Nanobody substitutions against the toxin RelE

The target is RelE from Alphaproteobacteria, the cytotoxic translational repressor of a toxin-antitoxin system.

Target sequence: MEYTLCFSKTSLKNLVKIFANKRKVILEKLEQLRLDPYKTNNNIKKLIGYDAYRLRVGDYRVIYKINQGRLEILVINIDVRGEVYK

Starting nanobody (VHH), numbered sequentially rather than by an antibody scheme: EVQLVESGGGLVQPGGSLRLSCAASGFTFSDYFMSWVRQAPGKGLEWIGRIGALGTEDYNPSLKSLVTISRDNSKNTLYLQMNSLRAEDTATYYCARTSYYGISNRYGFDIWGQGTTVTVSS

Modelled complex:
């Protein structure tokens, strides 16, 4: 089974504003997530009260959802302050 | 100049093991995904696997039990460990610098080595 990584309009808007070297790191961490979305990872927390997860990459927070039935990971937002759930 | 130079190929008996090396120069090795690709005589290119700048590994499922990719960024060197080799693993093995287009989930090979030949024969 292989998940597909998808990006919301908000996440794409924020991602293109990030410097290239930091963007490369974020994208590789998302590739790791895509290859094994349920692997134990201390940088991932399930968000209490929401059907979503937060992945920490350095100073960045990535909010995403997993649709297991469609094998999709939707990146909802990426933010430097950690207030990325919208 | 950007260069990739493979080494470590040769003759090996069936069931044997072999470790290939790929020496990189002329670019910031630690910033790139790197891939191994092979071509058996008279056949097309077969992707073996890749390793990311942060160590993310992905393999051709048909070869996953045979191979392990690693890198040493302090030596600018990519490695391919092959085990339990069979005659069908006879091929020229190439390393390739790999660009990752994560938004489109696409990879591209932009710089290739000249290859090293592995022959698996009694």
């Amino acid at each position: 089974m292989e998940y597909t990584l998808c990006f919301s309009k908000t996440s794409l808007k924020n991602l293109v504003k990030i410097f290239a070297n930091k963007r490369k790191v974020i994208l590789e961490k998302l590739e790791q997530l895509r290859l094994d979305p349920y692997k134990t990872n201390n940088n991932i927390k399930k968000l209490i009260g929401y059907d979503a997860y937060r992945l920490r990459v350095g100073d960045y927070r990535v909010i995403y959802k997993i649709n297991q039935g469609r094998l999709e990971i939707l990146v909802i937002n990426i933010d430097v302050r950690g207030e990325v759930y919208k | 100049e950007v260069q990739l130079v493979e080494s470590g190929g040769g003759l090996v008996q069936p069931g044997g093991s072999l470790r290939l090396s790929c020496a990189a120069s002329g670019f910031t090795f630690s910033d790139y995904f790197m891939s191994w690709v092979r071509q058996a005589p008279g056949k097309g290119l077969e992707w073996i696997g890749r390793i990311g700048a942060l160590g993310t590994e992905d393999y051709n499922p048909s070869l996953k039990s045979l191979v392990t990719i690693s890198r040493d960024n302090s030596k600018n060197t990519l490695y391919l460990q092959m085990n339990s080799l069979r005659a069908e693993d006879t091929a020229t093995y190439y390393c390739a610098r790999t660009s990752y287009y994560g938004i489109s989930n696409r990879y591209g090979f932009d710089i290739w080595g000249q290859g090293t030949t592995v022959t698996v024969s009694s």

All structures and binding outcomes here are computational predictions, and none has been measured.

In which direction does binding move with Gly102→Asn? Predicted binding improves greatly. In the binder's CDR3, Gly102 only grazes target Phe7 and Leu27, and Asn102 has no lasting contact, but the pose shifts. Binder Asp31 gains a salt bridge to target Lys24, and binder Phe33 settles against target Leu27 and Glu31, while binder Tyr100 loses its contacts with those two residues. The benefit probably comes indirectly, through this repositioning. The variant becomes the working design.

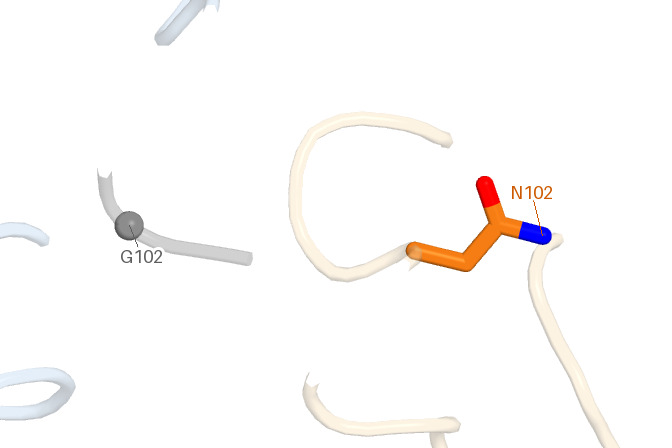
Gly102→Asn with the old binder laid onto the new pose, the old side chain in gray and the new in orange; target residues, blue in close-ups, are too distant to appear here. Only one of the repeated predictions is pictured each time, with dashes for its possible hydrogen bonds; the discussion ignores those that don't recur across predictions.

How does Glu57→Pro compare with the working design? It is predicted to perform far worse. Glu57, in CDR2, only brushes target Leu35, yet the variant has no reliable pose. So small a contact hardly explains the loss; proline, which restricts the backbone and removes an amide hydrogen, may distort the loop.

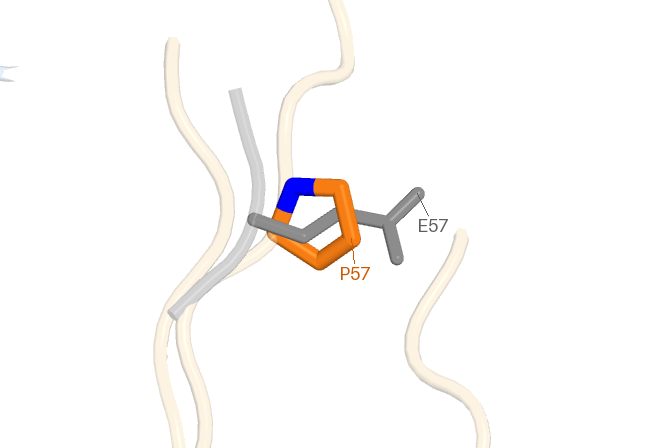
Glu57→Pro laid onto the earlier design's pose, with no target residue near enough to draw.

Is it true that Thr56→Lys makes a poorer binder? Yes, predicted binding is much poorer. Thr56 in CDR2 hydrogen-bonds to target Glu28 and Gln32, adds a backbone hydrogen bond to Glu28, and rests against both and against Glu31. With lysine, no convincing complex forms. A positive charge might seem suited to this acidic patch, but the long side chain probably cannot reproduce threonine's compact fit.

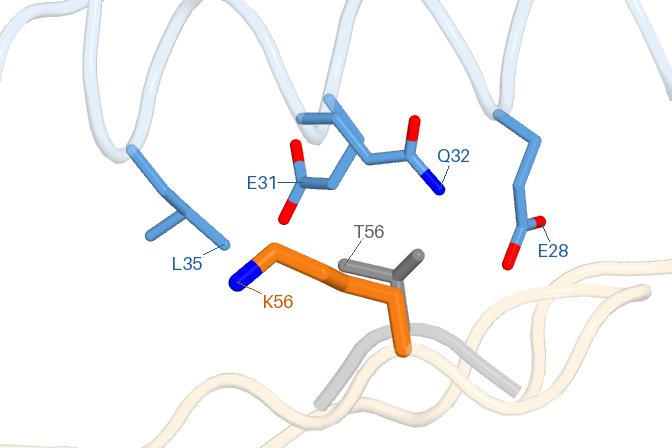
Thr56→Lys on the earlier design's pose, with target Glu28, Glu31, Gln32 and Leu35.

Does Ala53→Lys weaken or strengthen binding? It is predicted to weaken it sharply. Ala53 in CDR2 lies against target Lys24 and makes a backbone hydrogen bond to target Glu28, whereas the variant cannot be placed with confidence. Lysine may crowd this close approach to the helix and bring a second positive charge beside Lys24.

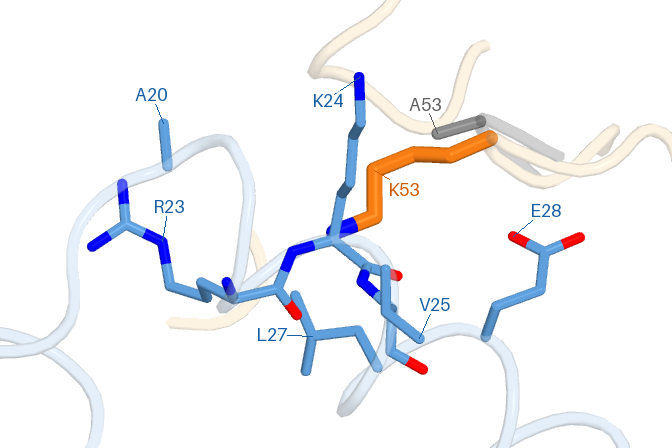
Ala53→Lys on the earlier design's pose, among target residues including Arg23, Lys24, Leu27 and Glu28.

Would Arg106→Pro make the binder better? Probably not; it looks far worse in the prediction. Arg106 in CDR3 forms a salt bridge with target Glu2, while proline keeps no stable contact. Losing the charge pair is a likely cost, and proline's rigid ring may also disturb the loop.

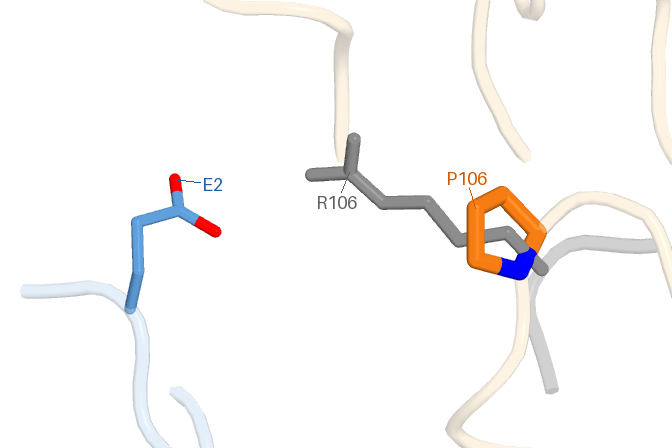
Arg106→Pro beside target Glu2.

Will the target be bound less tightly after Glu57→Tyr/Tyr100→Glu? Yes, far less tightly, according to the prediction. Beforehand, binder Glu57 skims target Leu35, and binder Tyr100 in CDR3 leans on target Val16 and Arg23; afterward there is no dependable pose. Glutamate could in principle pair with arginine, but it lacks a broad ring for covering valine. Since the substitutions come together, neither can be blamed alone.

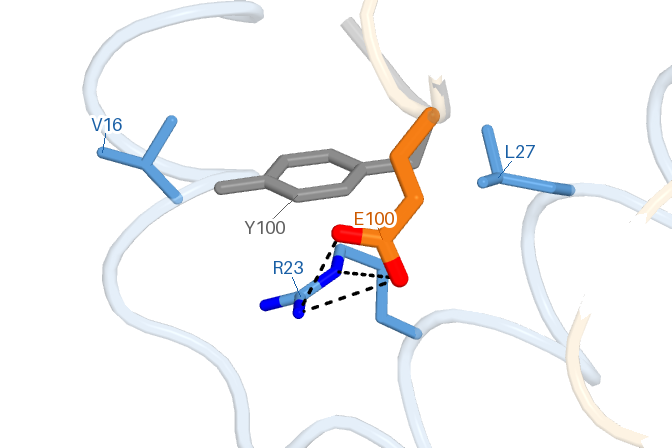
Tyr100→Glu with target Val16, Arg23 and Leu27.

Which way does binding change with Arg106→Asn? Computed binding deteriorates. The short, neutral asparagine loses the salt bridge to target Glu2 and finds no steady partner. Elsewhere, binder Tyr100 gains contact with target Leu27 and binder Asp58 is no longer near the like charge of Glu2, but this does not compensate. Both replacements of Arg106 lose ground, which suggests that its salt bridge matters, with proline perhaps paying an extra backbone penalty.

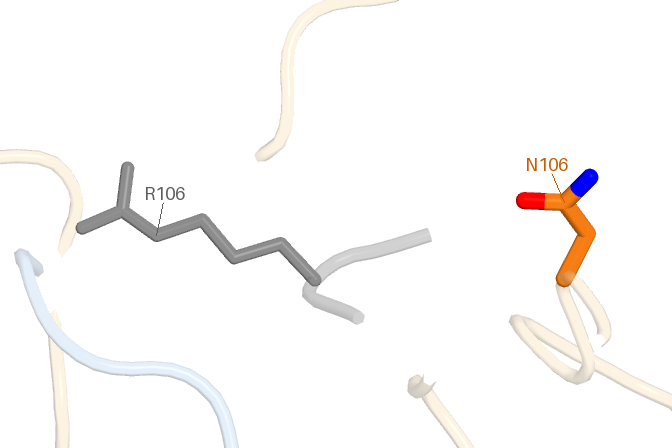
Arg106→Asn with the old binder laid onto the new pose and no target residue close enough to show.

How does Phe33→His/Gly52→Ala fare against the working design? It is expected to fall far short. Phe33 in CDR1 sits against target Leu27, Glu28 and Glu31, and Gly52 in CDR2 lightly touches Glu28. The variant finds no trustworthy pose. Histidine offers a smaller, more polar ring, and alanine adds a methyl group where room may be scarce; either or both could be responsible.

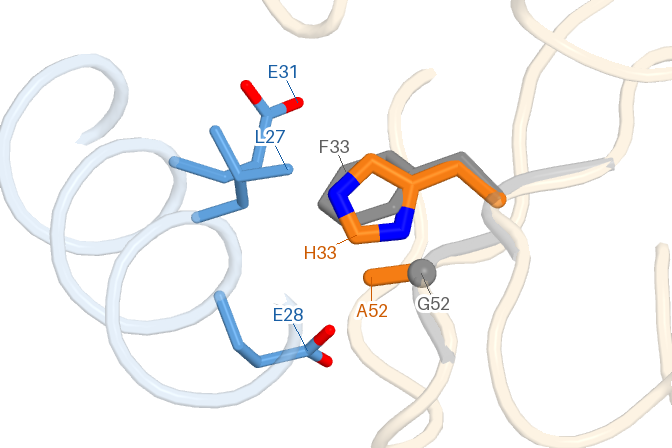
Phe33→His/Gly52→Ala on the earlier design's pose, with target Leu27, Glu28 and Glu31.

Would a colleague be justified in expecting poorer binding from Thr56→Tyr? Yes, the modelled loss is large. The variant has no reliable pose to replace the one in which threonine hydrogen-bonds to target Glu28 and Gln32. Tyrosine also has a hydroxyl, but carries it at the far end of a bulky ring. Together with the lysine result, this suggests that the site needs a small side chain with its polar group near the backbone.

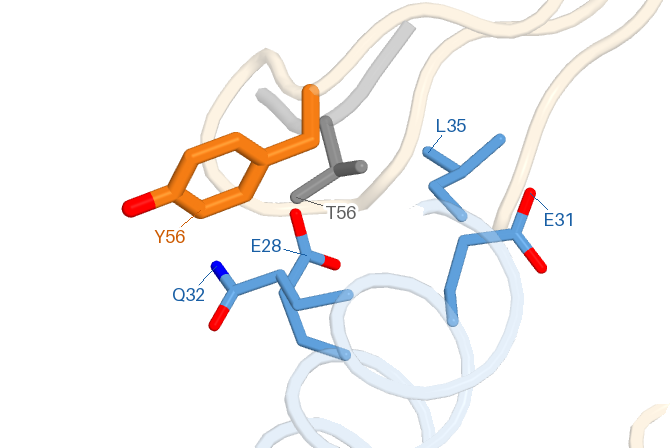
Thr56→Tyr on the earlier design's pose, with target Glu28, Glu31, Gln32 and Leu35.

Is binding strengthened or weakened by Arg50→Thr? It is greatly weakened in the prediction. Arg50 in CDR2 forms a salt bridge with target Glu31, although it also lies near the like charge of target Arg34. With threonine, the binder's placement becomes uncertain. The bridge, which a short neutral residue cannot supply, appears to be worth more than any relief from repulsion.

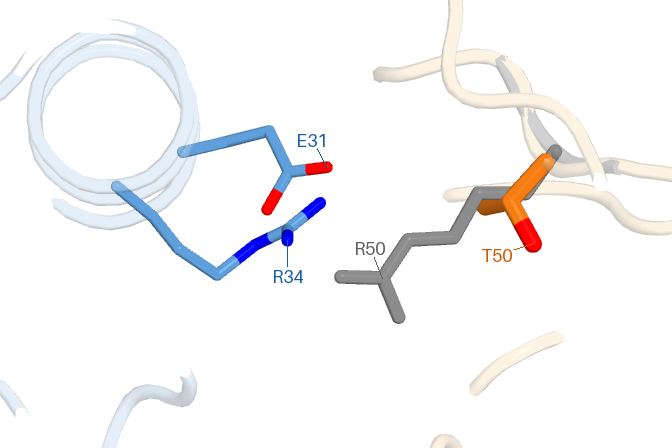
Arg50→Thr on the earlier design's pose, with target Glu31 and Arg34.

Does Asp58→Ala/Tyr101→Leu make for a better binder? Probably, yes: predicted binding improves. Asp58 in CDR2 has a salt bridge to target Arg34 but also lies near the negative charges of target Glu2 and Glu31. Alanine gives up both attraction and repulsion while keeping contact with target Leu35. In CDR3, Leu101 rests on target Val16 as tyrosine did. Reduced repulsion is a plausible explanation, though neither substitution is tested alone. Both are carried into the working design.

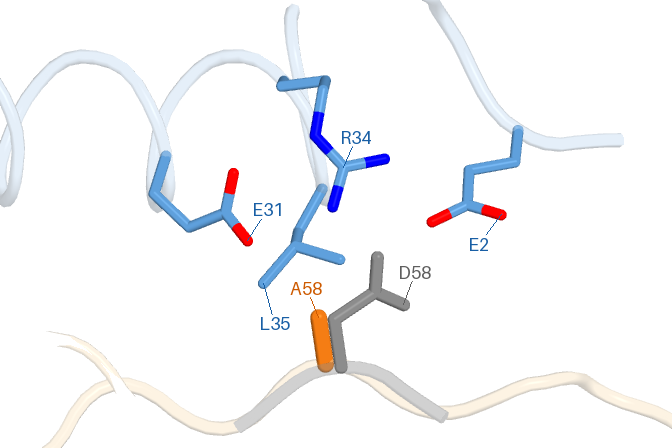
Asp58→Ala with target Glu2, Glu31, Arg34 and Leu35.

Is the target held less tightly after Asp31→Trp? Yes, the expected hold is much looser. Asp31 in CDR1 both lies against target Lys24 and forms a salt bridge with it, and the tryptophan variant yields no convincing complex. The large neutral ring cannot replace the charge pair and may be hard to accommodate.

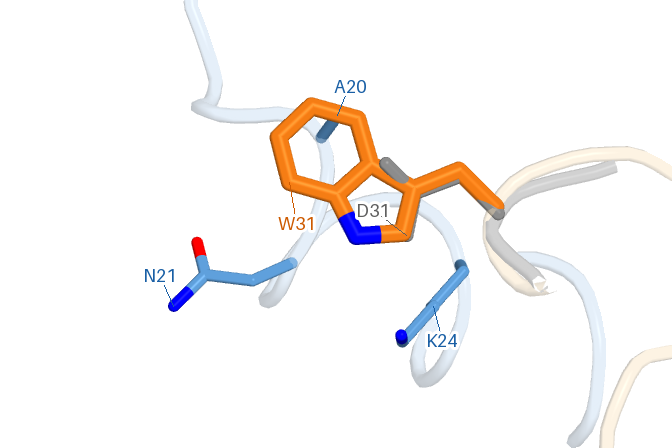
Asp31→Trp on the earlier design's pose, with target Ala20, Asn21 and Lys24.

What direction does binding take with Gly52→Tyr? Predicted binding falls steeply. Binder Gly52 makes only glancing contact with target Glu28, and with tyrosine no pose is well supported. Its CDR2 neighbours hydrogen-bond to that same glutamate, so a side chain here may push the loop away or alter its shape.

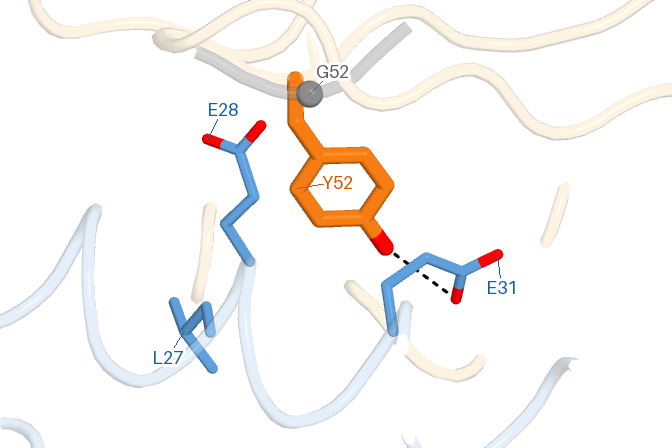
Gly52→Tyr with target Leu27, Glu28 and Glu31.

How does Thr98→Val measure up to the working design? It is predicted to outperform it. Neither residue at this CDR3 position touches the target consistently, so the contacts do not explain the gain. Valine has a similar shape, with a methyl in place of the hydroxyl, and might support the loop from within the binder. The substitution joins the working design.

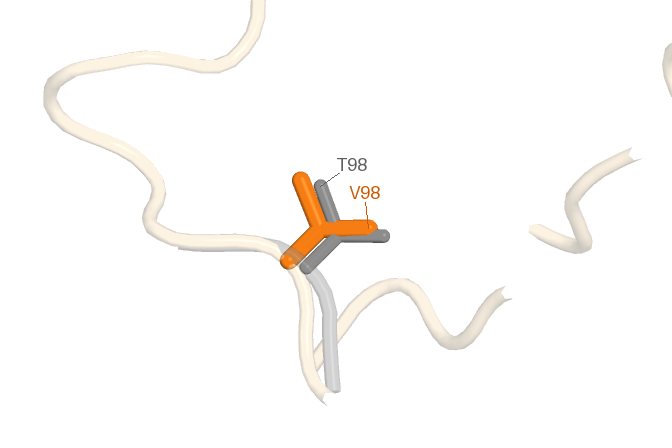
Thr98→Val, with no target residue near enough to draw.

Is it the case that Gly52→Asn binds more poorly than the working design? Yes, far more poorly in the prediction. Glycine's light touch on target Glu28 again gives way to an uncertain pose. Asparagine is much smaller than tyrosine, yet it too fares badly, suggesting that this position needs glycine's lack of a side chain or its backbone freedom.

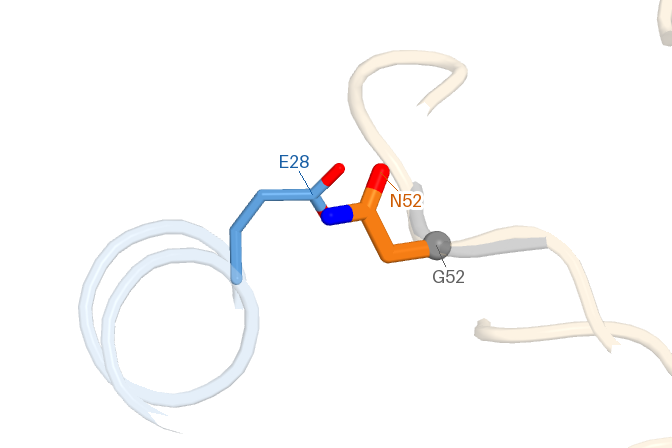
Gly52→Asn on the earlier design's pose, beside target Glu28.

Does Gly55→Asp strengthen the interaction or weaken it? The computed interaction weakens greatly. Gly55 in CDR2 makes a backbone hydrogen bond to target Glu28, while the variant has no dependable placement. Aspartate would bring a negative charge toward that glutamate and may also strain a turn that glycine adopts easily.

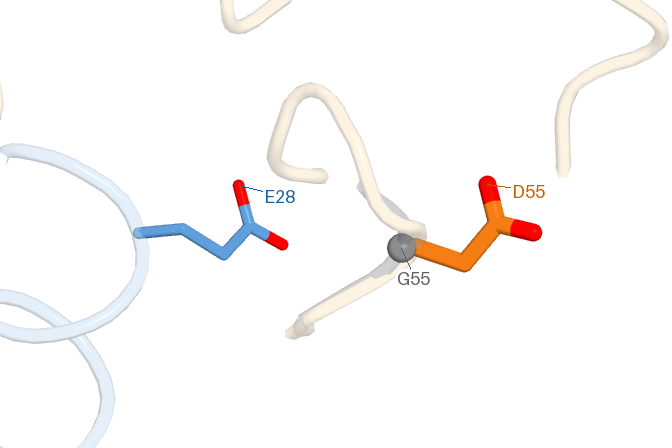
Gly55→Asp on the earlier design's pose, beside target Glu28.

Will binding be looser after Ser104→His? Yes, it is predicted to be looser. Ser104 in CDR3 hydrogen-bonds to the backbone of target Leu5, in a strand. Histidine merely brushes target Thr4, Leu5 and Cys6, and binder Ala58 loses its contact with target Leu35. The larger ring probably cannot take up the position of serine's hydroxyl, so the working design keeps Ser104.

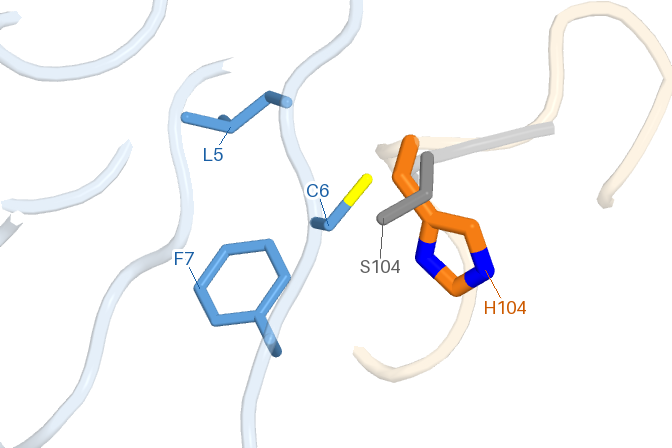
Ser104→His with target Leu5, Cys6 and Phe7.

The best design overall carries Asp58→Ala/Thr98→Val/Tyr101→Leu/Gly102→Asn. It is predicted to bind far better than the starting nanobody, and its interface is modelled with confidence.

Final sequence: EVQLVESGGGLVQPGGSLRLSCAASGFTFSDYFMSWVRQAPGKGLEWIGRIGALGTEAYNPSLKSLVTISRDNSKNTLYLQMNSLRAEDTATYYCARVSYLNISNRYGFDIWGQGTTVTVSS

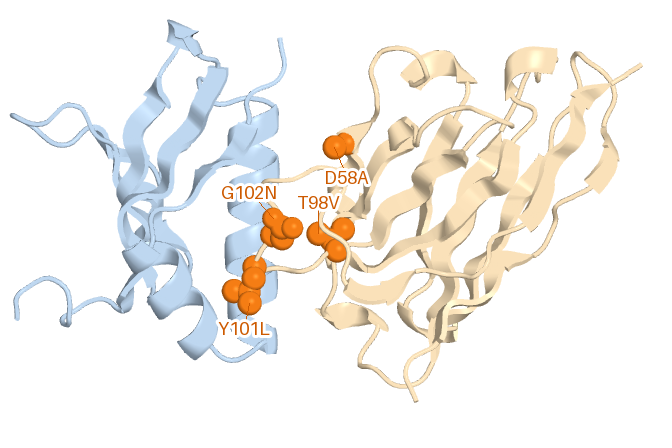
The whole final complex, with the target in pale blue, the binder in pale orange and the side chains that differ from the start as orange spheres.

The predictions favor a binder whose CDR2 fits closely around target Glu28. Binder Ala53, Leu54, Gly55 and Thr56 all make backbone hydrogen bonds to it, and Thr56 also bonds to target Gln32. Small residues are preferred here: glycine at 52 and 55, alanine at 53 and threonine at 56. Added bulk or charge at these positions is best avoided, as is proline at 57.

Around this centre, the predictions favor keeping three salt bridges: binder Asp31 to target Lys24, binder Arg50 to target Glu31, and binder Arg106 to target Glu2. The small hydroxyl side chain of binder Ser104 suits the target backbone at Leu5. Packing comes from binder Phe33 on target Leu27, Glu28 and Glu31, binder Tyr100 on target Val16 and Arg23, and binder Ile103 on target Phe7 and Leu27. Aromatic or hydrophobic side chains seem suited to these three sites, although no variant tests any of them alone.

Neutral Ala58 together with Leu101 is preferred in the binder, as are Asn102 and Val98. Those last two improve predicted binding without steady target contacts of their own, so this target appears to reward how the loops are positioned as well as what they touch.